Fitting a Minibinder to HypA

A histidine sits just behind the opening methionine of HypA, at one edge of a binding site that spans two helices and an exposed strand. This hydrogenase maturation nickel metallochaperone, from Acidobacteriota, was the target for a 91-residue minibinder.

Target sequence: MHELSIAVSIVDAVCEELQRRGDPRLIAVHLTMGALSGVVKESLLFAYDAACEGTPLAGTQLVIEETPGEEFLVTALEIEDERDAAD

Starting binder: SEIIPVNIPIPVSSGGFQDDLEFFANKYKAGGEKAAKRIKRILRAYKKKLSPENLKAIIQAAKDAIKVFEAKGSPEAVAFLKELLAILEAN

The two are predicted to dock like this:
Amino acid sequence: MHELSIAVSIVDAVCEELQRRGDPRLIAVHLTMGALSGVVKESLLFAYDAACEGTPLAGTQLVIEETPGEEFLVTALEIEDERDAAD
Amino acid sequence: SEIIPVNIPIPVSSGGFQDDLEFFANKYKAGGEKAAKRIKRILRAYKKKLSPENLKAIIQAAKDAIKVFEAKGSPEAVAFLKELLAILEAN
């Protein structure tokens, strides 16, 4: 349930980073999620889809790496390149 | 694809949907009608994915949050949260 505000925070932070990089086409957001964060992976994935609606992140994937610590951060942005964009 | 390494810490809140509603009320306070339109869009999308049982629980949480903000004397937040409640209750 609190995952909705977390998802909105992810989307906002990633949107800002993409703007700084000239708005590349995003495929996926890679998130490191510590087990001690108290966040439920499936709930966050559900909320992420909703939070992306109407943003450049619509249709992108949230790829979650679970770790034992408290870490909670975006660690990578997966950007479409020439191979992915072939017409 | 190309993978670009970044380091973007994300704040983690505690609590349930009432904390989400407080988060949204604060975003509305900071961002005005632009923020309100975005929050409403997100909530409509979230609602479509809820089971009937979860939707009922979320509606009750919204009603409870409105009472809390009424007790705090936050009329602008109350008005906004009532708009969100109307979205949740719409068929």

The binder began with its extended N-terminal segment running along the HypA strand and its first two helices resting against the target's helices. Every structure here was predicted, and every outcome was computed from those models rather than measured. A script chose the substitutions, all in the binder, and each candidate was compared with the parent, the best design up to that point.

1. Ser1Tyr was computed to be unfavorable. At the binder's tip, serine had hydrogen-bonded to HypA Glu78 and, through its backbone, to the target's Asp81 and Asp84. Tyrosine still leaned on Glu78 but kept only the bond to Asp84, suggesting that a small hydroxyl side chain suited this acidic corner better.

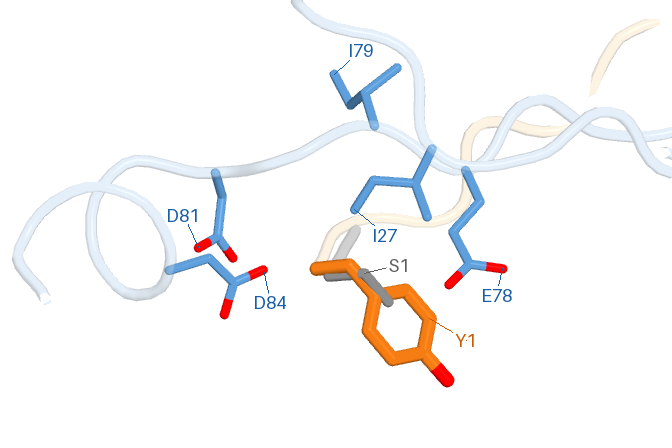
Ser1Tyr near HypA Glu78, Asp81 and Asp84, with the old side chain in gray, the new one in orange and target residues in blue. Each close-up shows one of several predicted models, with close polar atoms joined by dashes; the description keeps to bonds found in a majority of the models.

2. Glu2Ile left the modelled interaction about the same, so the parent stayed. This strand position paired with HypA Ile79 through the backbone, which either residue could do. Isoleucine added contact with the target's Asp81, to no evident benefit.

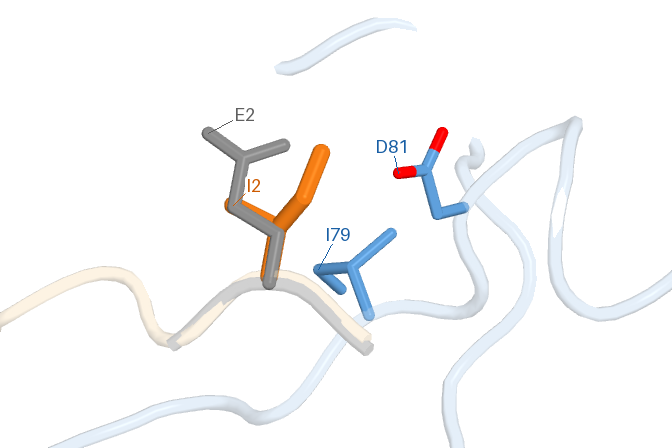
Glu2Ile beside HypA Ile79 and Asp81.

3. Asn7Pro/Pro9Val was computed to be neutral and was not kept. Before and after, these loop positions only grazed the target strand around Leu73. Nearby, binder Val6 lost packing against that strand while binder Ile8 and Val12 found new contacts, changes that may have offset each other.

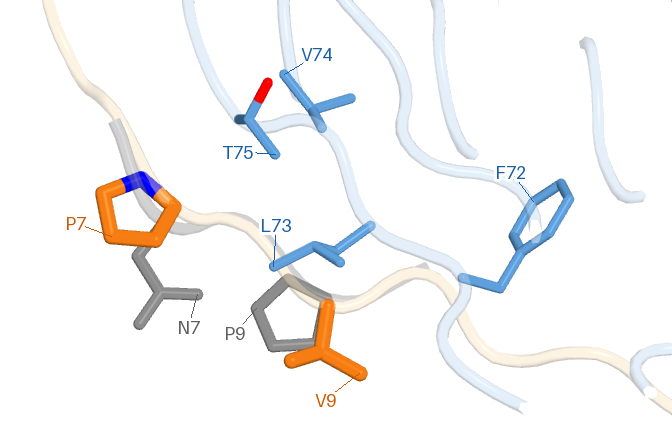
Asn7Pro/Pro9Val along HypA Phe72, Leu73, Val74 and Thr75.

4. With Asp20Asn/Arg38Val, the modelled interaction got weaker. In the binder's first helix, Asp20 had hydrogen-bonded to both the side chain and backbone of HypA Ser5. Asparagine kept the side-chain bond, but moved its backbone partner to the target's Met1 and lost contact with Leu4. In the second helix, valine gave up the salt bridge from Arg38 to HypA Asp12. Either loss could have been responsible.

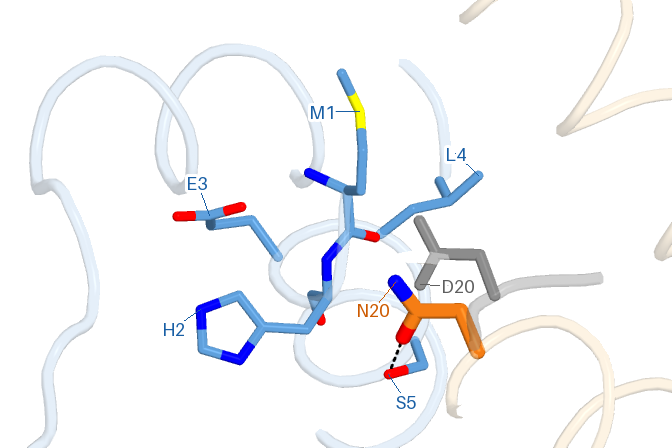
Asp20Asn beside HypA Met1, His2, Leu4 and Ser5.

5. Phe17Glu made no real difference to the modelled interaction and was set aside. In the first helix, phenylalanine had only brushed HypA Met1 and Leu4, while glutamate rested against Met1. Such a drastic change of chemistry passing unnoticed suggested a peripheral position in this parent.

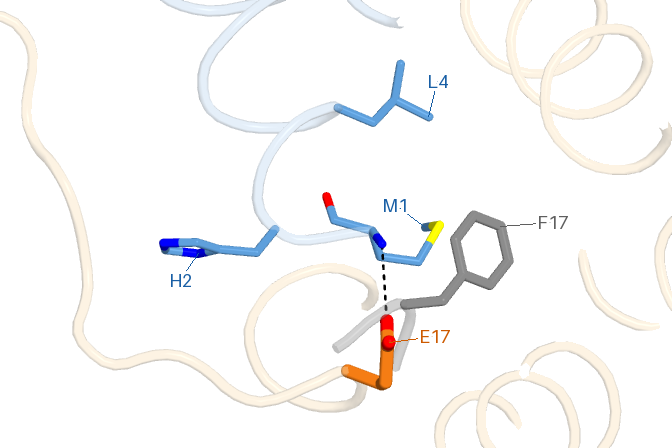
Phe17Glu near HypA Met1, His2 and Leu4.

6. Ser13Ala was likewise computed to be neutral, leaving the parent in place. Both versions of this loop residue made only glancing contact with HypA His2, so the hydroxyl apparently contributed little.

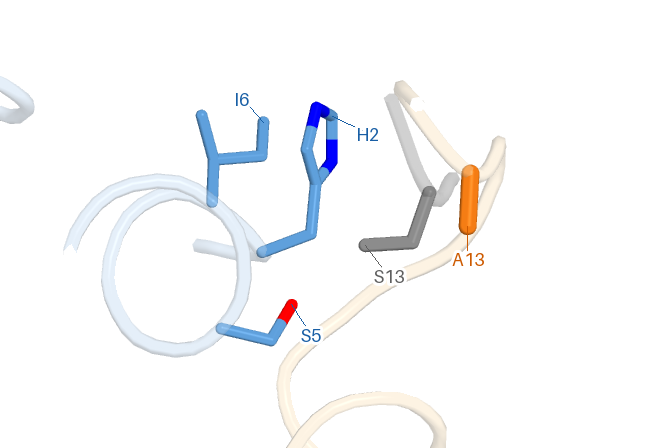
Ser13Ala near HypA His2, Ser5 and Ile6.

7. After Glu2Asp, the modelled interaction was essentially unchanged, and glutamate was retained. Backbone pairing with HypA Ile79 survived. The shorter acid formed a salt bridge with the target's Arg83 but also approached the like-charged Asp81, so attraction and repulsion may have cancelled.

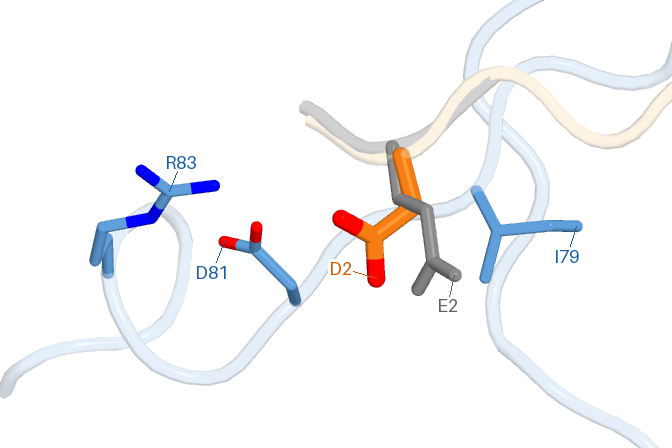
Glu2Asp among HypA Ile79, Asp81 and Arg83.

8. Ile10Phe/Asp20Glu was computed to be neutral and went no further. The binder's loop residue Ile10 had nestled among HypA Ser9, Ile10, Phe72 and Val74. Phenylalanine extended that contact to the target's Ala13, although binder Ile8 lost its packing. Glutamate preserved the hydrogen bonds to HypA Ser5 and added one to the backbone of Leu4, consistent with either acid serving at position 20.

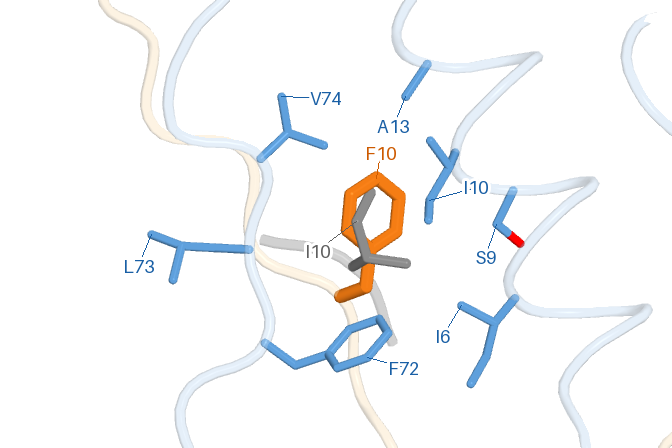
Ile10Phe among HypA Ser9, Ile10, Ala13, Phe72 and Val74.

9. The modelled interaction got weaker with Ile42Trp. From the second helix, isoleucine had occupied a hydrophobic patch formed by HypA Leu4, Ala50 and Ala51. Tryptophan also reached the target's Val8 and hydrogen-bonded to the backbone of Ala47. These gains did not explain the result, though the double ring may have been too bulky for a comfortable fit.

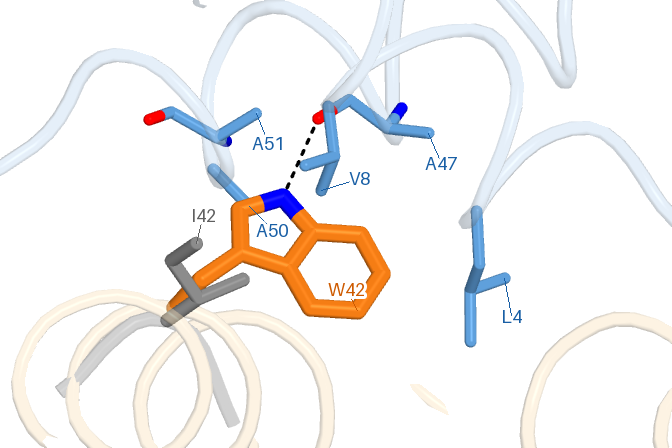
Ile42Trp against HypA Leu4, Val8, Ala47, Ala50 and Ala51.

10. Val6Ile/Ile42Val was computed to be favorable and became the parent. At loop position 6, isoleucine kept valine's contacts with HypA Val74 through Leu77, including the backbone bond to Thr75. The smaller Val42 held on to the target's Leu4 and Ala51 but released Ala50. An extra methyl group may have improved the fit along the strand, but the contacts offered no clear explanation, and neither substitution was tested alone.

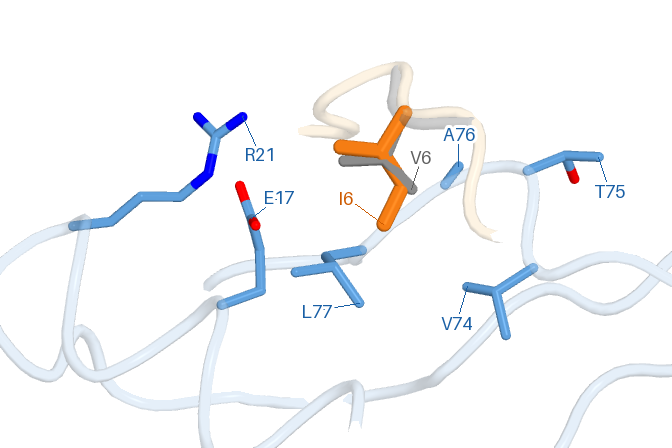
Val6Ile along HypA Val74, Thr75, Ala76 and Leu77.

11. Phe23Tyr/Lys49Gln made the modelled interaction weaker. In the first helix, tyrosine preserved the ring's contacts with HypA Ser5 and Val8 and added a hydrogen bond to Ser9. In the second, glutamine still touched the target's Phe46 but lost lysine's salt bridge to Asp49, and binder Leu50 slipped off Phe46. The missing charge was a plausible cause, although the paired change left that unproven.

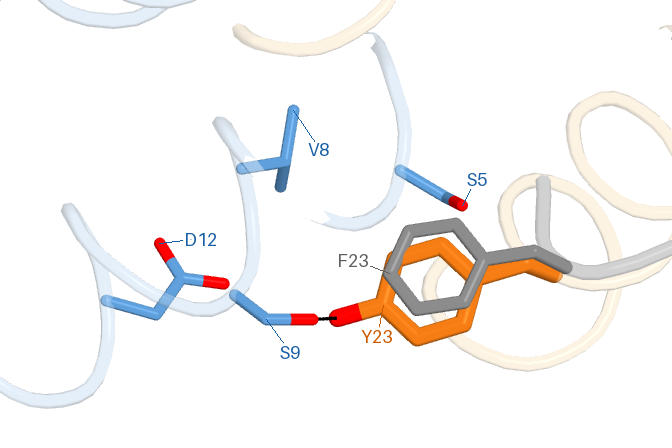
Phe23Tyr near HypA Ser5, Val8 and Ser9.

12. Ile10Thr left the modelled interaction much as it was and was not adopted. Threonine retained the backbone bond to HypA Phe72 and contact with the target's Ile10 and Phe72, but no longer reached Ser9 or Val74. New packing by binder Ile8 and Val12 may have compensated.

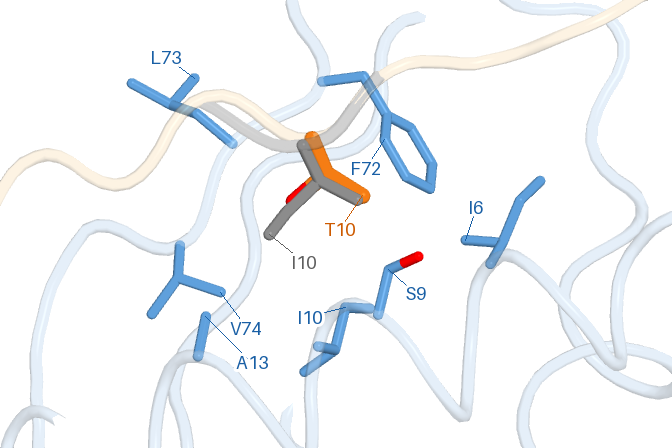
Ile10Thr near HypA Ser9, Ile10, Phe72 and Val74.

13. With Ile10Tyr, the modelled interaction got stronger, and this candidate became the parent. Tyrosine lost contact with HypA Val74, stayed against the target's Ser9, Ile10 and Phe72, and added a hydrogen bond to the backbone of Ser9. Elsewhere, binder Ile4 reached HypA Arg21 and binder Val12 reached Val39. Since threonine and the phenylalanine-containing pair had been neutral, the benefit may have required a ring and hydroxyl together.

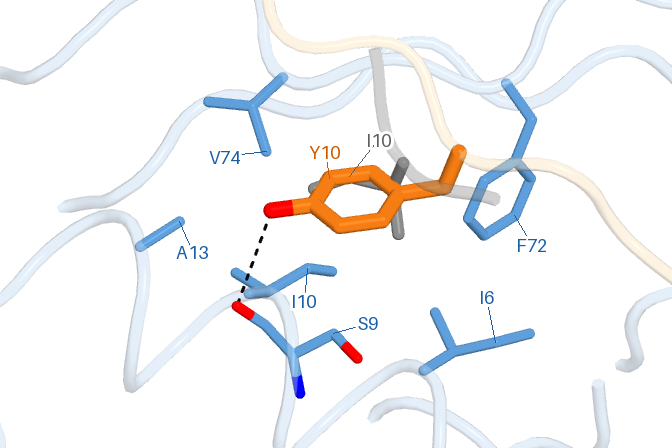
Ile10Tyr among HypA Ser9, Ile10, Phe72 and Val74.

14. Ile4Val/Pro9Ala was computed to be neutral, and the parent stood. In the binder's strand, valine lost contact with HypA Arg21 but still paired with Leu77 and lay against Ile79, which was apparently enough. Alanine, like proline, merely skimmed the target's Phe72 and Leu73.

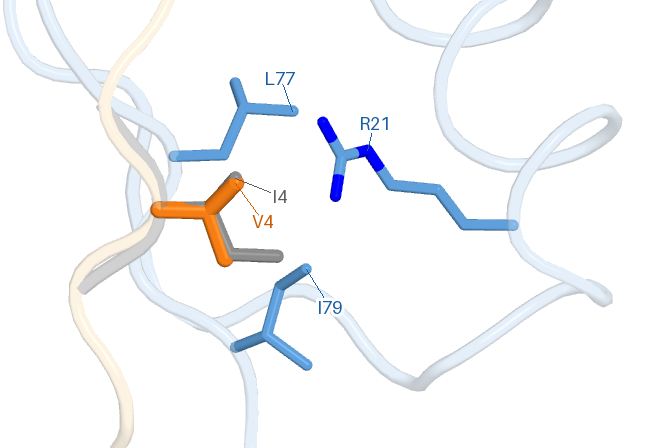
Ile4Val near HypA Arg21, Leu77 and Ile79.

15. Leu50Phe was computed to be strongly unfavorable. Just past the second helix, leucine had lightly touched HypA Phe46, whereas phenylalanine sat loosely near the target's Met1 and Leu4. Binder Val12, Asp20 and Phe23 lost contact with HypA Ile6, Leu4 and Val8, respectively. The ring may therefore have disturbed how the whole binder was seated.

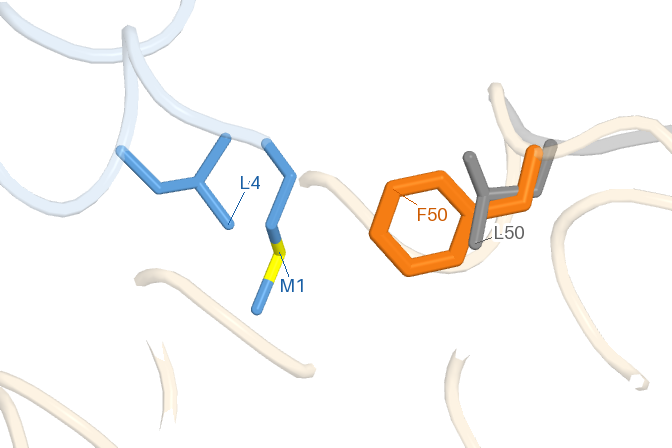
Leu50Phe near HypA Met1 and Leu4, with the old binder laid onto the new pose.

16. The modelled interaction got much weaker with Asp20Ser. Serine still hydrogen-bonded to the side chain of HypA Ser5 and found the backbone of His2, but lost aspartate's bond to the Ser5 backbone and its packing against His2 and Leu4. Backbone NH groups at the start of a helix welcome a negative charge, which could explain why the glutamate candidate held up while the serine and asparagine candidates did not.

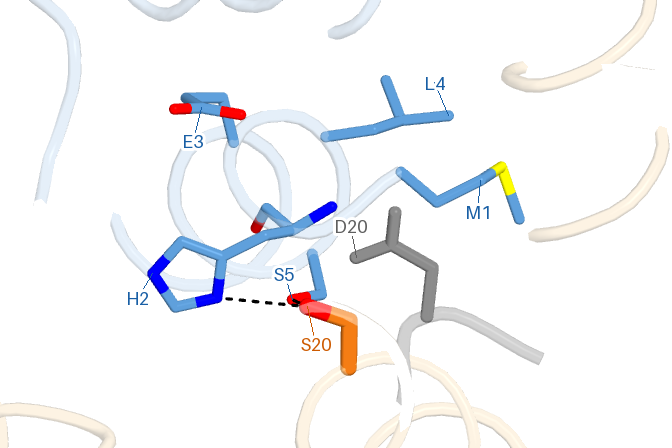
Asp20Ser beside HypA His2, Leu4 and Ser5.

17. Ser1Arg also made the modelled interaction much weaker. Arginine formed a salt bridge with HypA Glu78 and touched Ile27, but the backbone bond to the target's Asp84 disappeared. As with tyrosine, a large side chain seemed to disrupt the close fit of the binder's tip, even with a complementary charge.

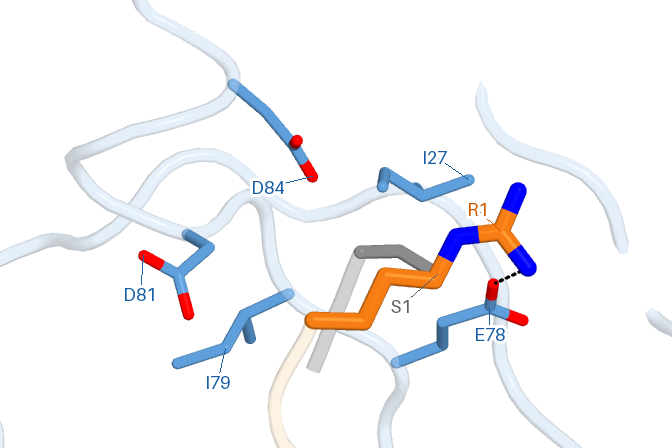
Ser1Arg near HypA Ile27, Glu78 and Asp84.

18. Pro9Leu/Asp20His was computed to be highly unfavorable. The binder could not be placed reliably, so there were no new contacts to interpret. Other replacements of the marginal Pro9 had been tolerated, making the loss of Asp20's grip on HypA His2, Leu4 and Ser5 the likelier cause, though this candidate did not isolate it.

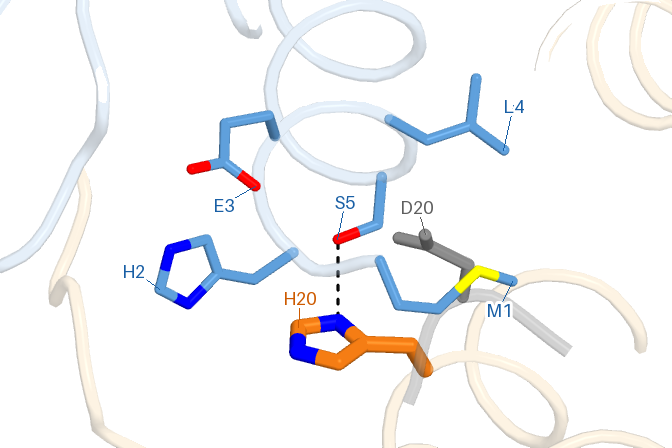
Asp20His with HypA His2, Leu4 and Ser5.

19. Val42Phe made the modelled interaction stronger and was kept. Valine had by then been touching HypA Leu4, Val8 and Ala51, and phenylalanine covered these while recovering Ala50. Binder Tyr10 lost its bond to the target's Ser9, but it and binder Pro11 now met HypA Met1. A single ring may have filled the patch without the bulk of tryptophan, although that had been tried in an earlier parent.

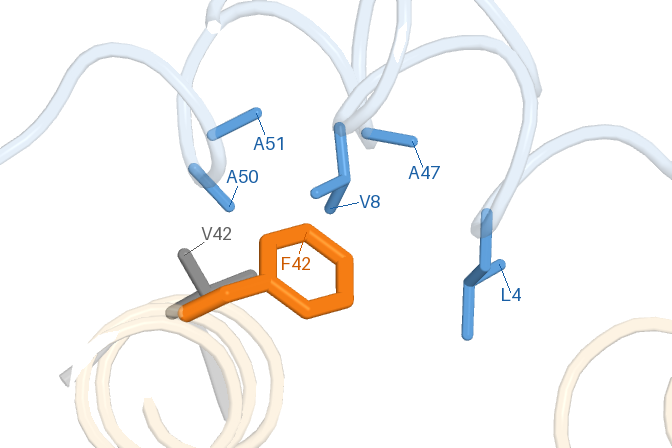
Val42Phe against HypA Leu4, Val8, Ala50 and Ala51.

That last candidate was the best overall. Carrying Val6Ile/Ile10Tyr/Ile42Phe relative to the start, it had a confidently predicted interface and a much stronger modelled interaction.

Final binder: SEIIPINIPYPVSSGGFQDDLEFFANKYKAGGEKAAKRIKRFLRAYKKKLSPENLKAIIQAAKDAIKVFEAKGSPEAVAFLKELLAILEAN

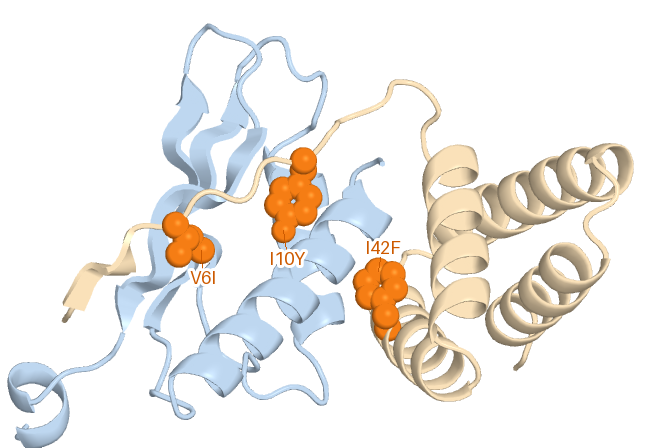
The final complex, with HypA in pale blue, the binder in pale orange and side chains that differ from the start as orange spheres.

Along the HypA strand from Phe72 to Ile79, the predictions favored backbone pairing through binder positions 2, 4, 6, 8 and 10. They favored a small serine at position 1 and tyrosine at 10, with branched hydrophobic residues retained at 4 and 6. Positions 2, 7, 9, 13 and 17 tolerated change in the neutral candidates.

On the helical face, the predictions favored an acid at binder position 20, beside HypA His2 and Ser5, and phenylalanine at 42, over the target's Leu4, Val8, Ala50 and Ala51. Binder Phe23, Phe24 and Tyr46 supplied further aromatic packing. The salt bridges from binder Arg38 to HypA Asp12 and from binder Lys49 to HypA Asp49 looked worth keeping, though each was removed only alongside another substitution. The changes to avoid, according to the models, were a large side chain at position 1, loss of the acid at 20, tryptophan at 42 and phenylalanine at 50.